# Nanobody edits against a PqqD family protein from Actinomycetaceae

The target is a PqqD family protein from Actinomycetaceae, and the binder is a nanobody.

Target sequence: MFSRKKNTGGVEGLKLSPSVSVIEGEQGTVLFDARRGEYYQVNELGLLIVRALAEGEDFASIVNRIVAAYEVTPQTATEDVTNFLLQVKDLGVVE

Starting binder sequence: QVQLVESGGGLVQPGRSLRLSCAASGYISKYSIMAWYRQAPGKQRELVASITSDGSTDYADSVKGRFTISRDNGKNTVYLQMNSLKPEDTAVYYCNVPFLDYWGQGTQVTVSS

Co-folded model of the target and the binder:
């Protein structure tokens, strides 16, 4: 059965780092990591994922939200969320 | 704090080649995807090619077989080799790190006789 999902590589259960703030402004939204002194501009999809994490949504709930919002397959949404979470985990934005 | 700088654009005749470079300053995740987009006058920006950290690539249909994306992780640099250039490839080419909304200033490619 091709619908069996791969192991997500340890991105389930990640939460926004307590040192990271979402800063909204007229020029867009940035993530600020107070511990590292780093800013990250995120696009619309990245911001949706970050806000969902801040609200306490789990991985599956985030994927379902993206499937509904962007009319993409669950497989595509899973791959995008996983890739984003791996990137921001590596940056220290999530832990 | 990430800055992307594109280079290598120019005016070339149809059928010729160009190689674009994009250098990132600052820290880029080892899991990053890097991408090239282009925007022709009066058109929306379109994805041209992307490459994952482990080297998997994807291409727009209009450039498959002519363009090759590659990366040098040791230099935080991504390249776009553009062969068999056509007038319809004329655009400003932008480097981007998807999701993290970092964009370079762009480099102009003009294909004209």
């Amino acid at each position: 059965m091709f619908s069996r999902k791969k192991n997500t590589g340890g991105v389930e259960g990640l939460k926004l780092s307590p040192s990271v703030s979402v800063i909204e402004g007229e020029q867009g939204t940035v993530l600020f990591d107070a511990r590292r002194g780093e800013y990250y501009q995120v696009n619309e999809l990245g911001l949706l994922i970050v806000r969902a994490l801040a609200e306490g949504e789990d991985f599956a709930s985030i994927v379902n939200r993206i499937v509904a919002a962007y009319e993409v397959t669950p497989q595509t949404a899973t791959e995008d969320v996983t890739n984003f979470l791996l990137q921001v985990k590596d940056l220290g934005v999530v832990e | 704090q990430v800055q992307l700088v594109e280079s290598g654009g120019g005016l070339v005749q149809p059928g010729r080649s160009l190689r674009l470079s994009c250098a990132a300053s600052g820290y880029i995740s080892k899991y990053s995807i890097m991408a090239w987009y282009r925007q022709a006058p009066g058109k929306q920006r379109e994805l041209v090619a992307s490459i994952t950290s482990d080297g998997s690539t994807d291409y727009a249909d209009s450039v498959k077989g002519r363009f090759t994306i590659s990366r040098d992780n040791g230099k935080n640099t991504v390249y776009l080799q553009m062969n068999s250039l056509k007038p319809e490839d004329t655009a400003v080419y932008y480097c981007n790190v998807p999701f993290l909304d970092y964009w370079g200033q762009g480099t102009q490619v003009t294909v004209s006789s």

Every structure and every binding outcome described here was computed, not measured at the bench.

## 1. Asparagine in place of Leu100

This mutant carried a single edit, asparagine in place of Leu100. Binder residues are numbered sequentially along the chain shown, and Leu100 sits in CDR3. In the starting design, which was the first running best, it made only light contact with the target's Tyr40, Gln41, Val42, Gln87 and Leu91.

The mutant was predicted to bind worse than the running best, so Leu100 stayed. The model did not settle on a pose it could trust, so there are no new contacts to read. A likely reason is polarity: asparagine is a poor match for a neighborhood that includes the nonpolar Val42 and Leu91.

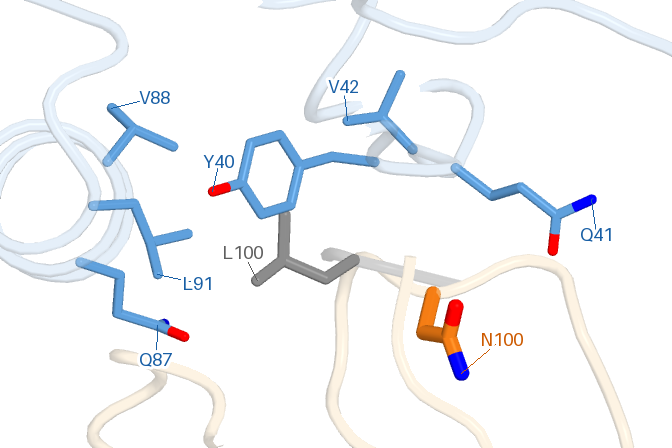
Asparagine (orange) in place of Leu100 (gray), laid onto the earlier design's pose, with target residues Tyr40, Gln41, Val42, Gln87, Val88 and Leu91 in blue. These views use one predicted model apiece and draw its polar contacts as dashes; the description keeps to bonds found in a majority of the models.

## 2. Asparagine in place of Tyr31, arginine in place of Ser32, glycine in place of Asp101

This mutant combined two edits in CDR1 with one in CDR3. Tyr31 had packed against the target's Leu86, Gln87 and Asp90, while Ser32 only grazed Gln87. Asp101 had paired backbone to backbone with the target's Gln41 and packed against Gln41, Val42 and Asn43.

The calculation disfavored the mutant, and none of the three edits was kept. Once again no reliable pose emerged. Asparagine and glycine are both smaller than the residues they replaced, so lost packing is a plausible cause, but the edits came together and none can be singled out.

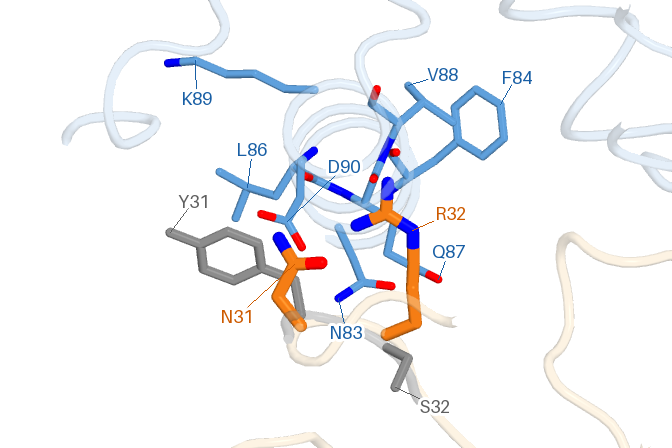
Asparagine in place of Tyr31 and arginine in place of Ser32, laid onto the earlier design's pose, near target residues Asn83, Phe84, Leu86, Gln87, Val88, Lys89 and Asp90.

## 3. Leucine in place of Ile28, asparagine in place of Asp58

Here the edits fell on Ile28 in CDR1 and Asp58 in CDR2. Neither residue had a steady contact with the target in the running best.

The predicted effect was negative, and both original residues stayed. The mutant gave no dependable pose. Since neither position had been touching the target, the contacts do not explain the result.

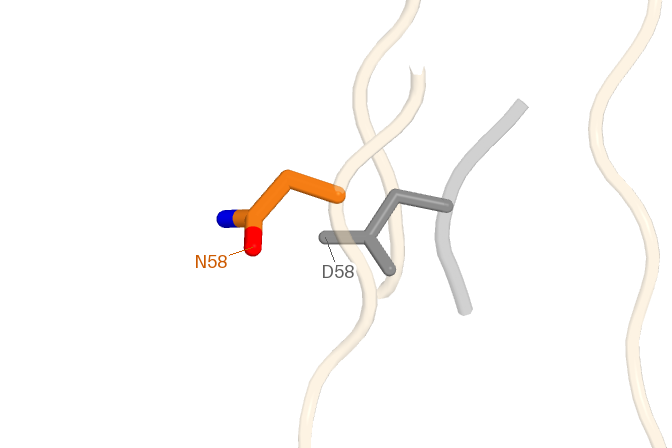
Asparagine in place of Asp58, with no target residue close enough to be drawn.

## 4. Phenylalanine in place of Tyr27, asparagine in place of Asp101

Tyr27, in CDR1, had hydrogen-bonded to the target's Asp90 and packed against Leu91. Asp101, in CDR3, had its backbone pairing with the target's Gln41 and packed against Gln41, Val42 and Asn43.

This mutant was predicted to bind far better than the starting design, and it became the running best with both edits. Phe27 no longer held a steady contact. Asn101 kept the backbone pairing with Gln41, packed against Asn43, and gained a side-chain hydrogen bond to the backbone of Val42. Elsewhere, the binder's Lys30 and Tyr31 now packed against the target's Leu91, and Ser32 hydrogen-bonded to the backbone of Leu86, while Ser29 lost its contacts with Gln87 and Asp90. The neutral asparagine may suit this polar, backbone-lined spot better than a charged aspartate, although the two edits were not tested apart.

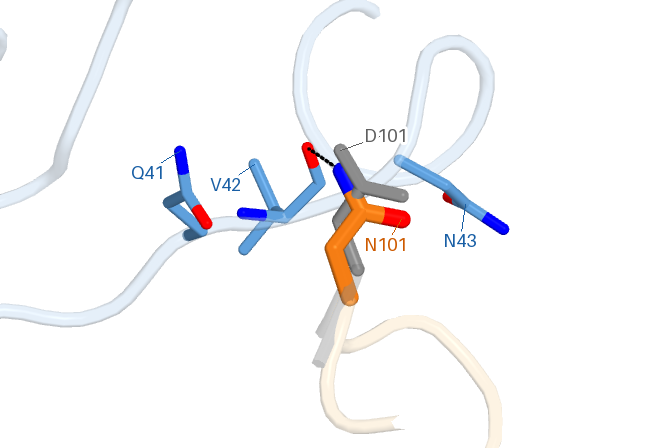
Asparagine in place of Asp101, near target residues Gln41, Val42 and Asn43.

## 5. Histidine in place of Phe99, tyrosine in place of Leu100

Both edits sat in CDR3. Phe99 paired backbone to backbone with the target's Asn43, and its ring packed against Leu45, Asp80, Asn83 and Phe84. Leu100 packed against Val42.

The mutant was strongly disfavored by the calculation, so Phe99 and Leu100 remained. No trustworthy pose was found. Histidine is more polar than phenylalanine and probably suits the contacts with Leu45 and Phe84 less well. The tyrosine may have contributed too, since the pair was not separated.

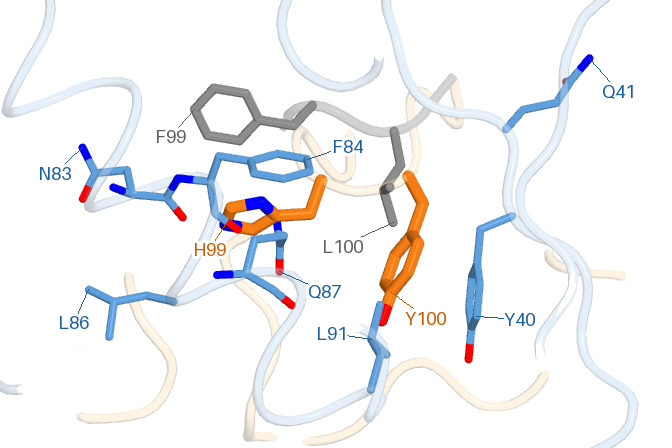
Histidine in place of Phe99 and tyrosine in place of Leu100, laid onto the earlier design's pose, near target residues Tyr40, Gln41, Asn83, Phe84, Leu86, Gln87 and Leu91.

## 6. Tryptophan in place of Asp54

This single edit swapped a small, charged CDR2 residue for the largest aromatic one. Asp54 had no steady contact with the target.

The prediction was a large loss of binding, and Asp54 was retained. The modelled complex was not reliable enough to show where the tryptophan would go. With no contacts before and none to trust after, the cause stays open.

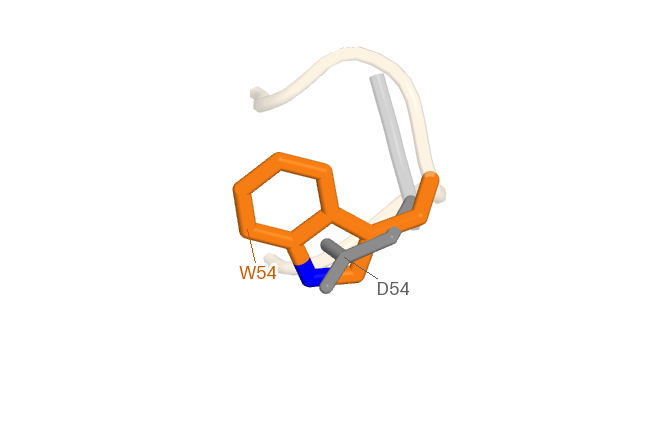
Tryptophan in place of Asp54, laid onto the earlier design's pose, with no target residue close enough to be drawn.

## 7. Proline in place of Phe99, aspartate in place of Asn101

Phe99 still held its backbone pairing with the target's Asn43 and its packing against Leu45, Asp80, Asn83 and Phe84. Asn101 had the backbone pairing with Gln41, the side-chain hydrogen bond to the backbone of Val42, and packing against Asn43. The second edit restored the residue found in the starting design.

This mutant was predicted to bind much more weakly than the running best, which kept Phe99 and Asn101. The model offered no confident arrangement. Proline gives up the aromatic ring at 99, which is a likely part of the loss, but the change at 101 was made at the same time.

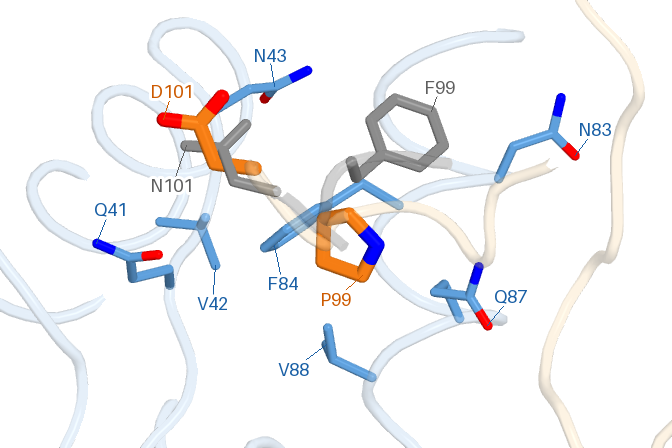
Proline in place of Phe99 and aspartate in place of Asn101, laid onto the earlier design's pose, near target residues Gln41, Val42, Asn43, Asn83, Phe84, Gln87 and Val88.

## 8. Phenylalanine in place of Ile33

Ile33, in CDR1, packed against the target's Asn83, and its backbone hydrogen-bonded to Gln87. The edit kept the side chain nonpolar but made it larger and aromatic.

The predicted effect was strongly negative, and Ile33 stayed. No pose could be relied on. The likeliest reading is size: the ring may be too bulky for a spot that isoleucine fills.

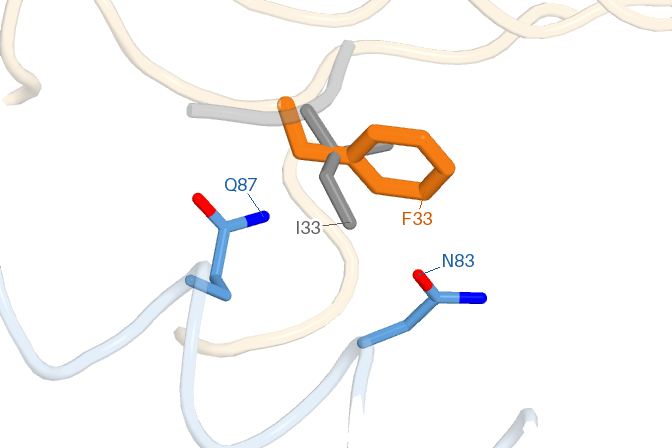
Phenylalanine in place of Ile33, laid onto the earlier design's pose, near target residues Asn83 and Gln87.

## 9. Histidine in place of Ile33

The same position was edited again, this time to a polar ring. Ile33 still had its packing against the target's Asn83 and its backbone hydrogen bond to Gln87.

By calculation, this mutant too fell far below the running best, and Ile33 was kept. The pose was again uncertain. Both replacements put a ring where a compact aliphatic side chain had been, which fits the idea that shape matters here, whatever the polarity.

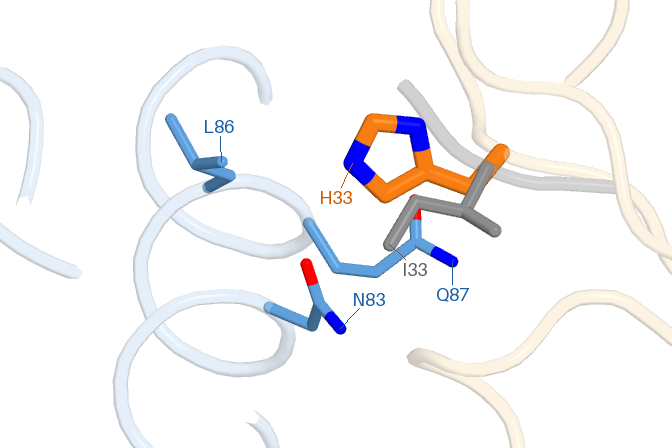
Histidine in place of Ile33, laid onto the earlier design's pose, near target residues Asn83, Leu86 and Gln87.

## 10. Methionine in place of Pro98

Pro98 opens the part of CDR3 that meets the target, and its backbone hydrogen-bonded to the target's Gln87. The edit brought in a longer, flexible, nonpolar side chain.

The mutant was predicted to bind far worse, so Pro98 stayed. Met98 made only passing contact with Asp80, Phe84 and Gln87, and the whole binder shifted. Ser29 regained contacts with Gln87 and Asp90, and Tyr31 packed against Leu86. In exchange, Lys30 and Tyr31 lost Leu91, and Ser32 lost its hydrogen bond to the backbone of Leu86. The missing backbone hydrogen bond at 98 may have contributed.

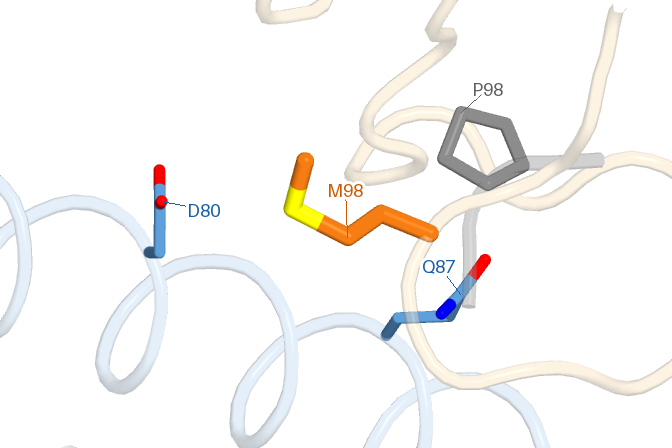
Methionine in place of Pro98, near target residues Asp80 and Gln87.

## 11. Phenylalanine in place of Leu100

Leu100, in CDR3, packed against the target's Val42 in the running best. This edit stayed nonpolar but added an aromatic ring.

The calculation favored the mutant, and Phe100 joined Phe27 and Asn101 in the running best. The new ring packed against Tyr40, Val42, Gln87, Val88 and Leu91. Nearby, Phe99 also packed against Gln87, and Tyr102 against Gln41. As this was the only edit, the gain belongs to it, probably because the larger nonpolar side chain covers more of the target's surface.

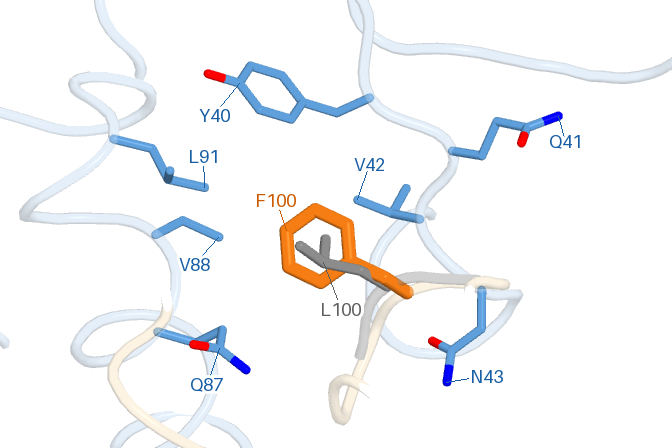
Phenylalanine in place of Leu100, near target residues Tyr40, Gln41, Val42, Asn43, Gln87, Val88 and Leu91.

## 12. Tryptophan in place of Asp54, with Phe100 present

This edit had been tried before Phe100 arrived. Asp54 still had no steady contact with the target.

The mutant was predicted to bind much worse than the running best, and Asp54 was kept. This time a pose was modelled, but Trp54 only brushed the target's Asn83. The binder shifted: Gln1 packed against Tyr39, Ser29 hydrogen-bonded to Asp90 and Tyr31 packed against Leu86, while Lys30 and Tyr31 lost Leu91 and Ser32 lost the backbone of Leu86. A large aromatic with so little to pack against probably gained too little to pay for the shift.

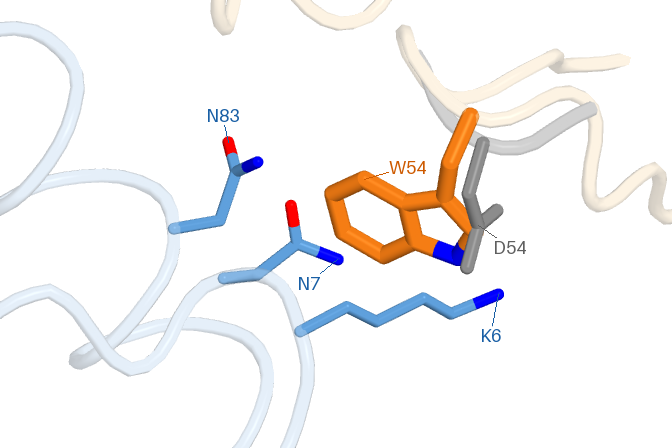
Tryptophan in place of Asp54, with the old binder laid onto the new pose, near target residues Lys6, Asn7 and Asn83.

## 13. Aspartate in place of Tyr31, arginine in place of Met34, alanine in place of Pro98

Tyr31 packed against the target's Leu91, Met34 had no steady contact, and the backbone of Pro98 hydrogen-bonded to Gln87.

The predicted effect was heavily negative, and all three original residues remained. Asp31 packed against Leu86 but lay close to the target's Asp90, Arg34 found no steady partner, and Ala98 barely met Gln87. The pose shifted, with Ser29 gaining contacts to Gln87 and Asp90, while Lys30 lost Leu91 and Ser32 lost hydrogen bonds to Leu86 and Gln87. Repulsion between the two aspartates is a reasonable suspect, though the edits were never separated.

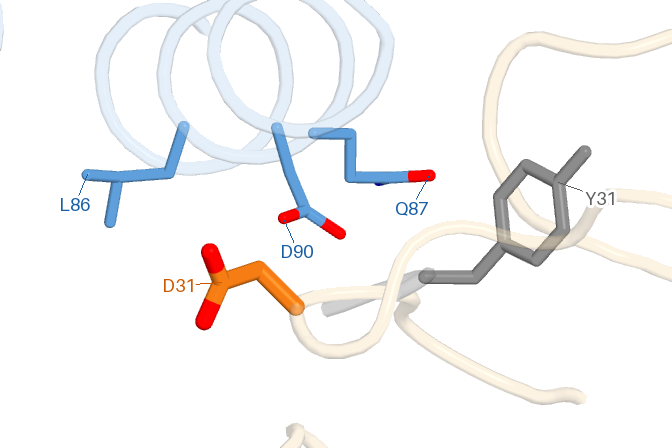
Aspartate in place of Tyr31, with the old binder laid onto the new pose, near target residues Leu86, Gln87 and Asp90.

## 14. Tryptophan in place of Asp54, asparagine in place of Asp58, methionine in place of Pro98

All three edits had appeared in earlier mutants, but never together. Asp54 and Asp58 had no steady contact with the target, and the backbone of Pro98 hydrogen-bonded to Gln87.

Together they were predicted to bind better, and all three entered the running best. In a shifted pose, Trp54 hydrogen-bonded to the target's Glu79 and packed against Glu79, Thr82 and Asn83. Asn58 packed against Thr76, and Met98 against Tyr70. Phe27 now packed against Tyr40 and Leu91, and Ser29 against Gln87, while Lys30, Tyr31 and Ser32 gave up their earlier contacts with Leu91 and Leu86. Removing two negative charges from a loop that now met Glu79 may have helped. The credit belongs to the combination.

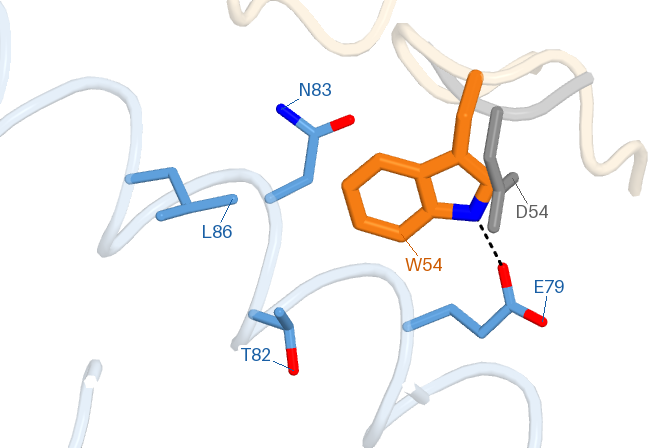
Tryptophan in place of Asp54, with the old binder laid onto the new pose, near target residues Glu79, Thr82, Asn83 and Leu86.

## 15. Tryptophan in place of Ser32

Ser32, in CDR1, lightly touched the target's Asn83 and Gln87.

The mutant was predicted to bind far more weakly, so Ser32 stayed. Trp32 touched the same two residues just as lightly. Meanwhile Phe27 lost Tyr40, Trp54 lost its hydrogen bond to Glu79, and Met98 lost Tyr70. The bulky side chain probably disturbed its surroundings without earning contacts of its own.

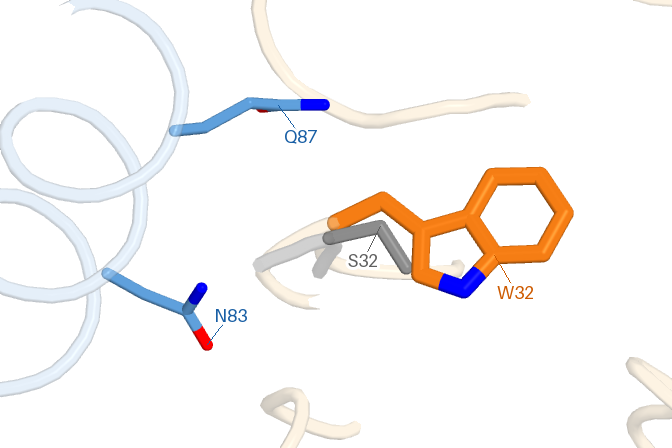
Tryptophan in place of Ser32, near target residues Asn83 and Gln87.

## 16. Aspartate in place of Ser53

Ser53, in CDR2, hydrogen-bonded to the target's Asn83 through both its backbone and its side chain.

This edit was strongly disfavored by the calculation, and Ser53 was kept. Asp53 held no steady contact. Tyr31 picked up packing against Asn83, but Ser29 lost Gln87 and Asp90, and Trp54 lost Thr82. Losing both hydrogen bonds to Asn83 is the likeliest reason.

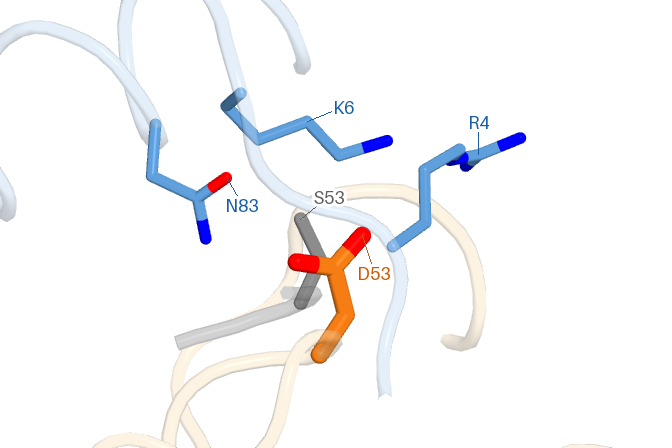
Aspartate in place of Ser53, near target residues Arg4, Lys6 and Asn83.

## 17. Arginine in place of Ser29

Ser29, in CDR1, packed against the target's Gln87 and hydrogen-bonded to Asp90. The edit replaced a small polar residue with a long, positively charged one.

The mutant was predicted to bind more tightly than the running best, and Arg29 was carried forward. Yet Arg29 had no steady contact, and Met98 lost its packing against Tyr70. The contacts therefore do not account for the gain. A general attraction between the positive charge and the acidic Asp90 nearby is possible, but unproven.

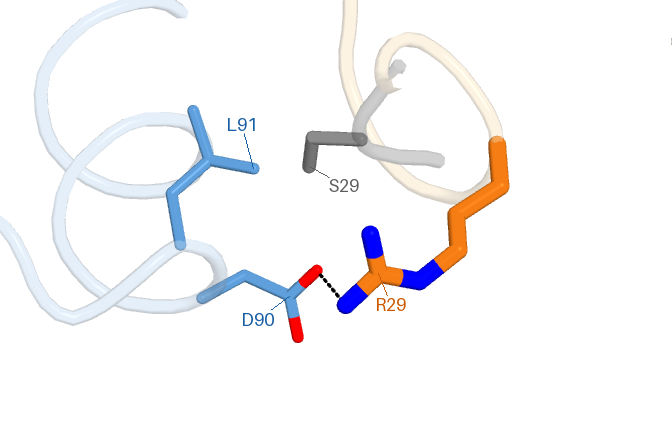
Arginine in place of Ser29, with the old binder laid onto the new pose, near target residues Asp90 and Leu91.

## The final design

That last mutant was the overall best, predicted to bind far better than the starting design. It carried Phe27, Arg29, Trp54, Asn58, Met98, Phe100 and Asn101.

Final binder sequence: QVQLVESGGGLVQPGRSLRLSCAASGFIRKYSIMAWYRQAPGKQRELVASITSWGSTNYADSVKGRFTISRDNGKNTVYLQMNSLKPEDTAVYYCNVMFFNYWGQGTQVTVSS

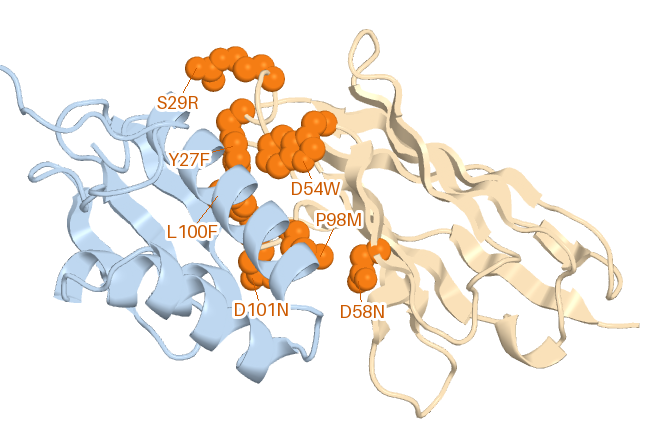
The whole final complex, with the target in pale blue, the binder in pale orange, and the side chains that differ from the start as orange spheres.

## What this target wants from a binder

The predictions favor a CDR3 with nonpolar aromatics at its center. Phe99 packed against the target's Leu45, Gly46, Ile49, Asp80 and Phe84, and both mutants that replaced it did far worse, though each carried a second edit. Position 100 gave the clearest lesson: alone, phenylalanine helped and asparagine hurt. Next to them, Asn101 kept its backbone pairing with Gln41, and Tyr102 hydrogen-bonded to the backbone of Gln41. Asparagine looks preferable to aspartate at 101, but it was never tested by itself.

In CDR1, position 33 favors isoleucine over either ring tried. Tyr31 packed against Leu86, Gln87 and Asp90, and the mutants that lost it fared worse, always alongside other edits. Position 32 favors a small serine over tryptophan. Arginine at 29 was favored for reasons the contacts leave open.

In CDR2, Ser53 should stay, since it hydrogen-bonded to Asn83. Trp54 reached Glu79, Thr82 and Asn83, but tryptophan there failed alone and paid off only together with Asn58 and Met98. Those three are best treated as a set.

The target's side of the interface includes Glu79, Asp80 and Asp90, so new negative charge on the binder deserves caution, as at 53 and perhaps 31. Also best avoided are polar side chains at 100 and bulk at 32 or 33.